# Fitting a Two-Helix Binder to a MarR Regulator

How does a small protein cover a long, greasy surface that is dotted with charges? This site, on a MarR family transcriptional regulator from Acidobacteriaceae, mixes aromatic and aliphatic side chains with acids, bases and exposed backbone. A binder has to bury the oily parts without leaving polar groups short of partners.

Target sequence: MIAEVLGLNKTDLAGVDFLYSQDGTCTAGELSRATGLTSGSTTALIDRLEKAGYAVREDDPTDRRRQIVRLSDKAHARCEAVYEPIRKEMFKLWSNYNASELELIVRFLTEGVKLHGTGLERLRSTRFDSVARKAQSSPKARKRP

The starting design, a 67-residue minibinder: MTLEQFEAFMEAYEKKAEKAKKLLKKYVGKDKEKYYMALFELAKTHGKAPAKRIEYLDDLEKELENN

Computed backbone of the complex, before any changes:
Amino acid sequence: MIAEVLGLNKTDLAGVDFLYSQDGTCTAGELSRATGLTSGSTTALIDRLEKAGYAVREDDPTDRRRQIVRLSDKAHARCEAVYEPIRKEMFKLWSNYNASELELIVRFLTEGVKLHGTGLERLRSTRFDSVARKAQSSPKARKRP
Amino acid sequence: MTLEQFEAFMEAYEKKAEKAKKLLKKYVGKDKEKYYMALFELAKTHGKAPAKRIEYLDDLEKELENN
Repeated sequence: MIAEVLGLNKTDLAGVDFLYSQDGTCTAGELSRATGLTSGSTTALIDRLEKAGYAVREDDPTDRRRQIVRLSDKAHARCEAVYEPIRKEMFKLWSNYNASELELIVRFLTEGVKLHGTGLERLRSTRFDSVARKAQSSPKARKRP
Repeated sequence: MTLEQFEAFMEAYEKKAEKAKKLLKKYVGKDKEKYYMALFELAKTHGKAPAKRIEYLDDLEKELENN
């Protein structure tokens, strides 16, 4: 839906959304990590956004070879127009909660983000067992130390 | 996506959540609109994390089945 409104493919939208969430600026390296693209593909994405008028490149004042990417005012305004109706409804919801309750919600959300990056070792172990069981057509699958 | 790429996504999401948390502390009782904007970004980040985890696990499962 947001991609359709902005006329962007999914990868380009991911780039614009990331820039918007970063207060409108980030390095090309940050954009590469946020989109999962190679450095070359990130450059192509930035080129497309510049050509469309959605982003501009700026030099990093501390490293002249490093590029800072900034969301244009035009792109920021379009992001605002898409997000404002959703934010309006969420703000109405949150107005039903006091500061103490909102602080608890903030903690819950923050801890939840962190949680999703954890526990992979257990999950990979479980999948490894499933793969080993799939290979159990071999005669030695019965031994457990 | 590789484990390193997934970890980079999670690190970026954690940084976004911490930035939002700092803004929430800055604006509580001072600027309701900016407070709610920061909370909206935190809620959005919270929603993206499980989706990215599922994407990684699906890629890993396909890789294991093909090897």

Each round tests one or more swaps on the current lead, the best design so far. All structures, and the effect of every swap, come from computer prediction rather than measurement.

## The central helix contacts and their rim

Problem: What does M10Y+A43I+P50F+R53Y, spread over both binder helices, do in round 1?

Solution: It is predicted to be harmless but no better, so the starting design stays. Binder Y10 adds target L120 to its neighbors, I43 settles against target W94 and L109, and F50 rests on target H116 as proline does. Meanwhile, Y53 loses arginine's hydrogen bonds to the target backbone at H116 and T118. The gains and losses may cancel.

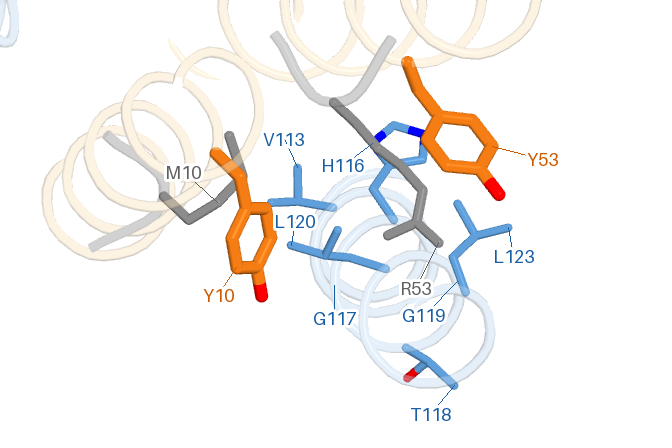
M10Y and R53Y near target H116, T118 and L120, with old side chains gray, new ones orange and target residues blue. Throughout, dashed lines are the polar contacts of just the one model drawn; the discussion ignores those that don't recur across predictions.

Problem: Does Q5H, early in helix 1, matter in round 2?

Solution: Computed binding is about level, and the swap is not kept. The glutamine only grazes target G36 and histidine finds no lasting partner, so there seems little to gain or lose.

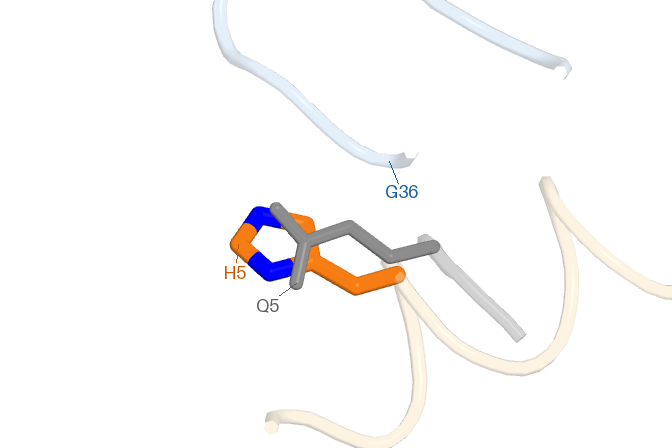
Q5H beside target G36.

Problem: How does H46Y, midway along helix 2, fare in round 3?

Solution: Predicted affinity increases, making this the current lead. Tyrosine keeps histidine's contacts with target L109, G112 and V113 and also reaches F108. A larger ring plausibly suits this nonpolar patch, where glycine leaves room. Farther off, binder E4 gains a salt bridge to target R33.

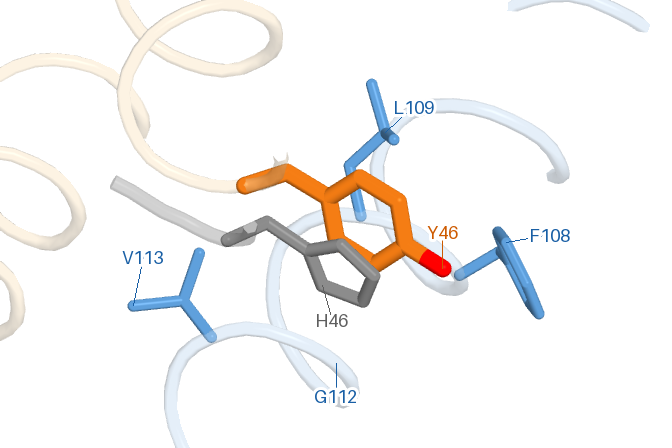
H46Y with target F108, L109, G112 and V113.

## Around target A34 and Y83

Problem: What happens in round 4 with F9W in helix 1?

Solution: It comes out behind in the prediction and is dropped. In the current lead, binder F9 lies against target D17 and F18, whereas tryptophan only skims target R33 through G36. The binder shifts and loses its salt bridge to R33, suggesting that the bulkier ring fits poorly in this setting.

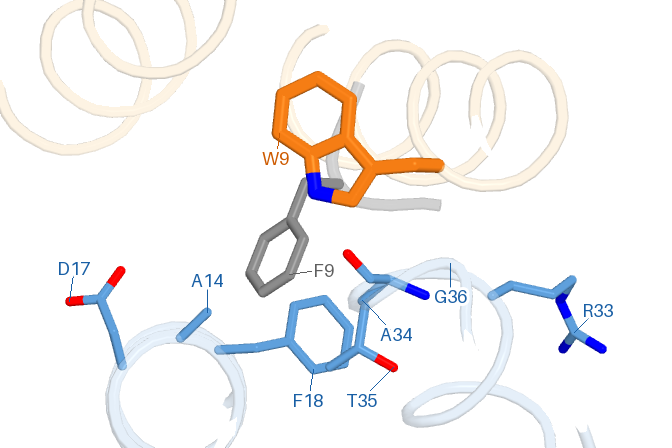
F9W with target D17, F18 and R33 through G36.

Problem: Round 5 puts the same swap in company, so what does F9W+A12L+M37R+K44R do?

Solution: The set is predicted to be helpful, and all four swaps carry forward. On helix 1, W9 now lies against target D17, F18 and A34 and hydrogen-bonds to the A34 backbone. Binder L12 adds target F18 to alanine's contacts with S21 and Q22.

On helix 2, R37 gives up methionine's contact with target F91 and pairs with target E80, despite the nearby positive charge of target R87. Binder R44 leans on target Y20 and Y83, without lysine's salt bridge to E80. No single swap can take the credit, but tryptophan's fit evidently depends on its surroundings.

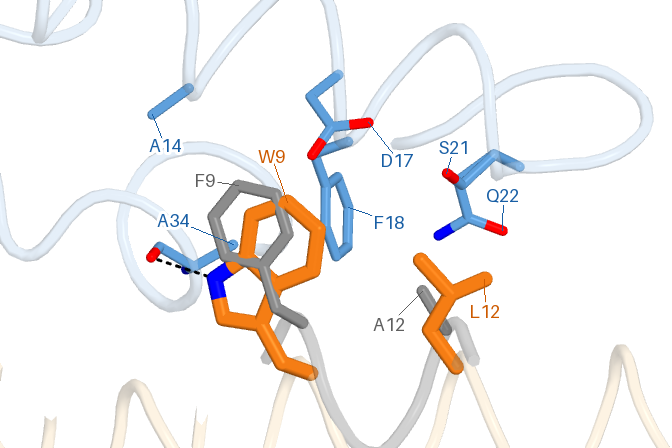
F9W and A12L among target D17, F18, S21, Q22 and A34.

Problem: What comes of F40R, which puts a charge on helix 2, in round 6?

Solution: Computed binding goes down sharply, so F40 stays. The phenylalanine nestles among target Y83, I86, R87, M90 and W94. Arginine gains a salt bridge to target E80 but loses I86 and R87. An ion pair probably cannot repay the cost of putting a charge into this largely oily pocket.

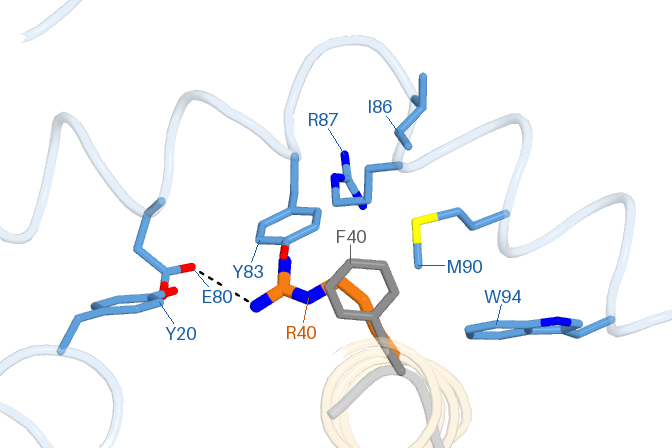
F40R with target E80, Y83, I86, R87, M90 and W94.

Problem: Round 7 removes a methyl group from helix 1 with A8G; what follows?

Solution: Predicted affinity decreases, and the swap is discarded. Alanine touches target R33 and A34, while glycine holds no stable contact. Glycine's flexibility may also weaken the helix.

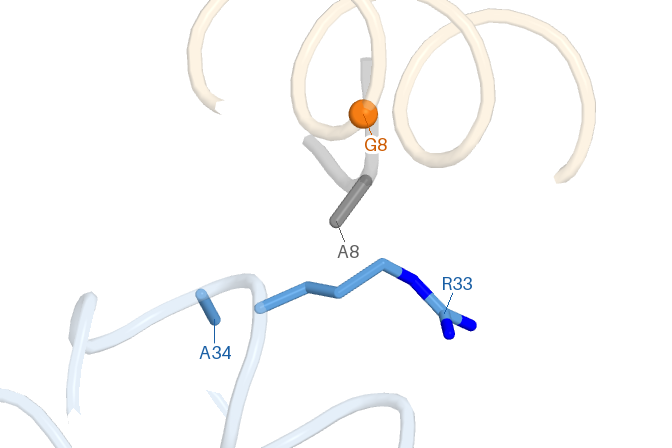
A8G next to target R33 and A34.

Problem: How does L24R+F40M+L64F+E65F, touching both helices, perform in round 8?

Solution: It falls far behind in the prediction and is set aside. In the current lead, binder L24 meets target V106, F40 fills its pocket, L64 meets target V131 and E65 has no regular partner. The variant cannot be placed reliably on the target, so contacts cannot tell us which swap is responsible.

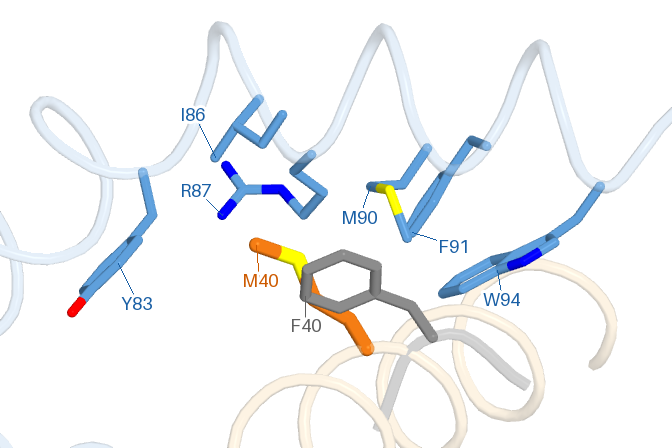
F40M with target Y83, I86, M90, F91 and W94.

## Along target L102 to V113

Problem: What does L24F, late in helix 1, do in round 9?

Solution: Computed binding goes up, and the swap joins the current lead. Leucine touches target V106, while phenylalanine spans L102, E103 and V106. The broader ring probably covers more of this mostly nonpolar stretch.

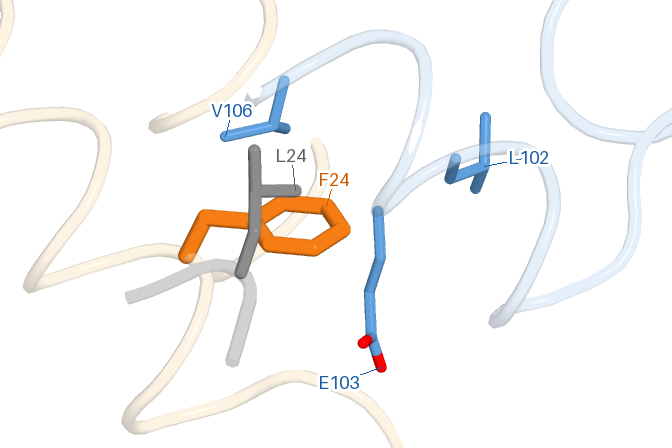
L24F against target L102, E103 and V106.

Problem: And what of T45L, an oilier side chain on helix 2, in round 10?

Solution: It is predicted to be very harmful, so threonine remains. Binder T45 sits against target V113, which leucine scarcely reaches despite being larger. Binder M10 also loses its contact with V113. The position may suit a compact side chain, though the contacts do not fully explain so large a drop.

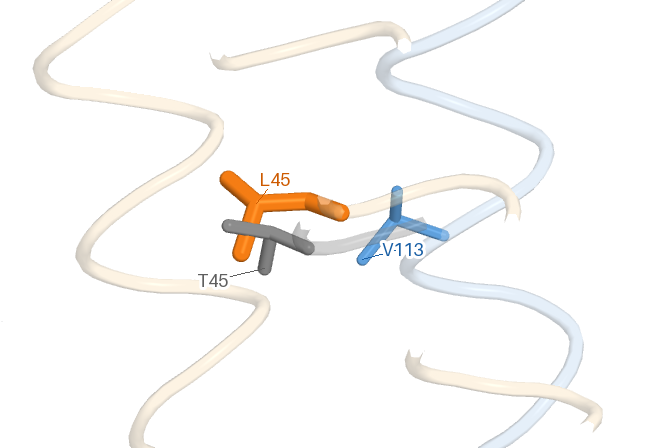
T45L beside target V113.

## Around target H116 and L120

Problem: What is the effect of adding a hydroxyl to helix 1 with F6Y in round 11?

Solution: The variant comes out behind in the prediction and is not kept. Both rings rest on target L120, and tyrosine adds a hydrogen bond to the target backbone at H116. However, binder M10 loses target V113 and G117. The new bond may not offset that lost packing and the cost of stripping water from the hydroxyl.

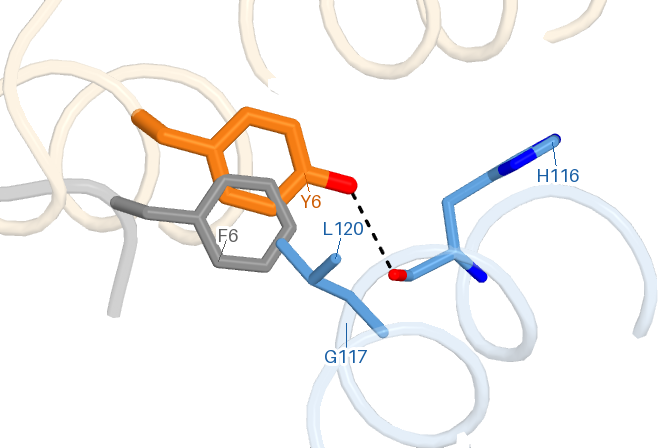
F6Y with target H116, G117 and L120.

Problem: How does Y56S, farther along helix 2, turn out in round 12?

Solution: Predicted affinity decreases steeply, and the current lead stands. Tyrosine covers target L120, whereas serine makes no persistent contact. Serine is probably too short and polar to shield this patch.

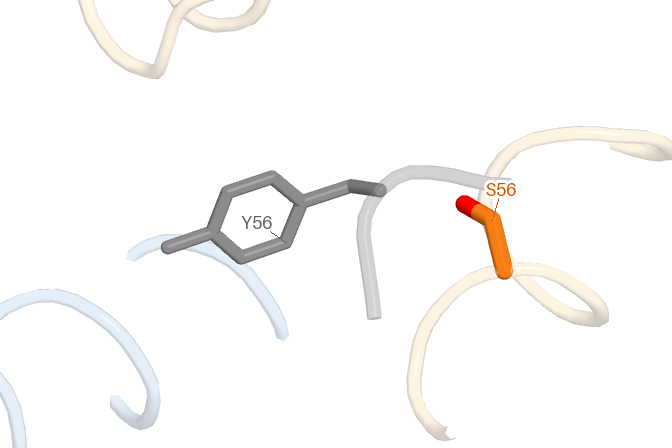
Y56S, with the old binder laid onto the new pose.

Problem: What does Y56M do at the same position in round 13?

Solution: Computed binding is essentially unchanged, and Y56 is retained. Methionine lies against target L123 in place of L120. Together with the serine result, this suggests that reaching the target's leucines matters more than having a ring.

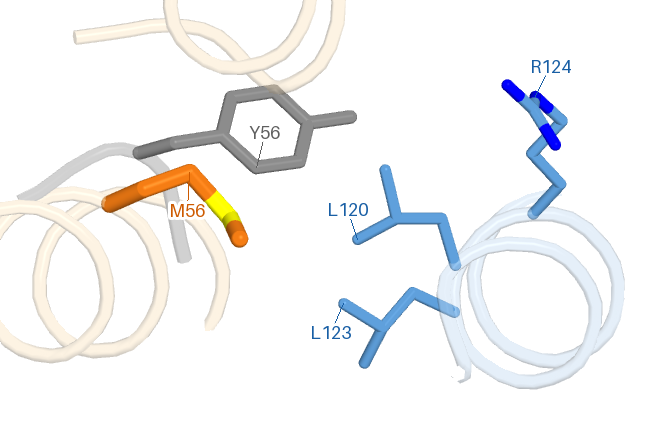
Y56M near target L120, L123 and R124.

Problem: Where does L3M+K16E+T45E+L60F, two swaps per helix, land in round 14?

Solution: It lands far behind in the prediction, and none of the swaps is kept. Binder M3 adds target L120 alongside R124, and F60 meets target R127 where leucine only brushes R124 and F128. But E16 loses lysine's packing against target F18, and E45 hardly contacts target V113. The latter echoes round 10, although blame cannot be assigned to one swap.

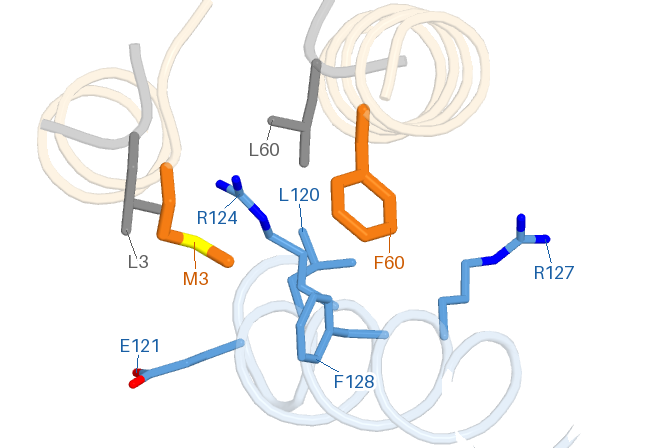
L3M and L60F with target L120, R124, R127 and F128.

Problem: What results from Y35R+L42Q+Y56R+L57M, all on helix 2, in round 15?

Solution: The set is predicted to be strongly harmful and is dropped. In the current lead, binder Y35 grazes target L102, L42 meets target V106 and L109, Y56 covers target L120, and L57 touches target L123. No dependable arrangement emerges for the variant. Placing polar or charged groups against oily surfaces is a plausible cause, but the individual effects are unknown.

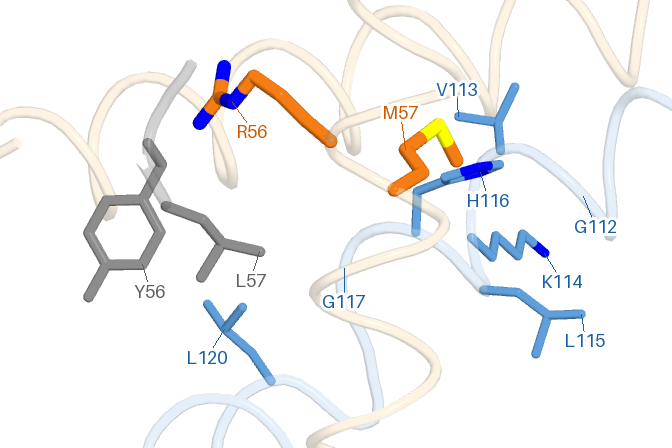
L57M and Y56R, with the variant laid onto the earlier design's pose near target G112 through G117 and L120.

Problem: What happens in round 16 when R53K trades one positive side chain for another on helix 2?

Solution: Computed binding goes down a long way, so arginine stays. Binder R53 hydrogen-bonds to the target backbone at H116 and T118 and rests on L120, while lysine merely brushes H116. Arginine's flat, branched tip may bridge groups that lysine cannot. Yet round 1 loses the same bonds at no net cost, so tyrosine or its companion swaps may compensate there.

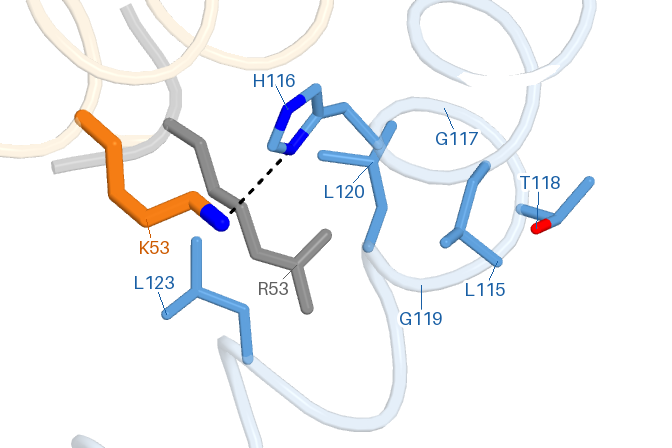
R53K with target H116, T118 and L120.

## The whole interface

The best design overall is the lead from round 9, carrying F9W+A12L+L24F+M37R+K44R+H46Y. It comes out far ahead of the start in the prediction, with a confidently modelled interface.

Final sequence: MTLEQFEAWMELYEKKAEKAKKLFKKYVGKDKEKYYRALFELARTYGKAPAKRIEYLDDLEKELENN

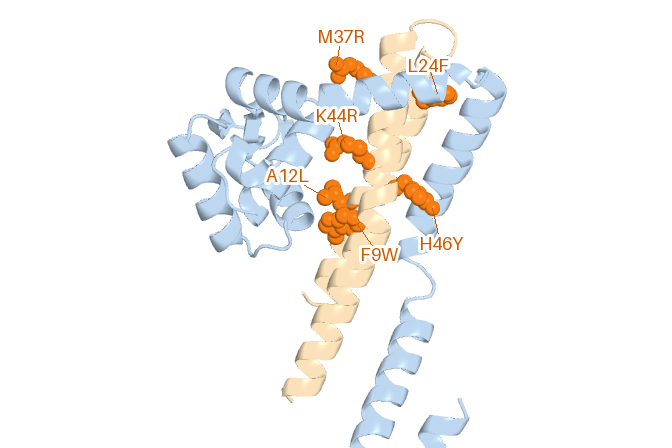
The final complex, with the target pale blue, the binder pale orange and side chains that differ from the start as orange spheres.

The predictions favor large nonpolar side chains on the target's oily patches. Binder F40 occupies the pocket between target Y83 and W94, Y46 covers target L109 to V113, and F24 spans target L102 to V106. Binder position 56 appears to need hydrophobic reach, which either tyrosine or methionine supplies. Binder W9, L12, R37 and R44 are favored as a group, although W9 alone is not.

Elsewhere on the binder, the predictions prefer alanine to glycine at 8, phenylalanine to tyrosine at 6, compact threonine to leucine at 45, and backbone-bonding arginine to lysine at 53. They argue against putting a charge at 40 or a small polar side chain at 56, and against giving up good packing for an extra hydrogen bond or salt bridge.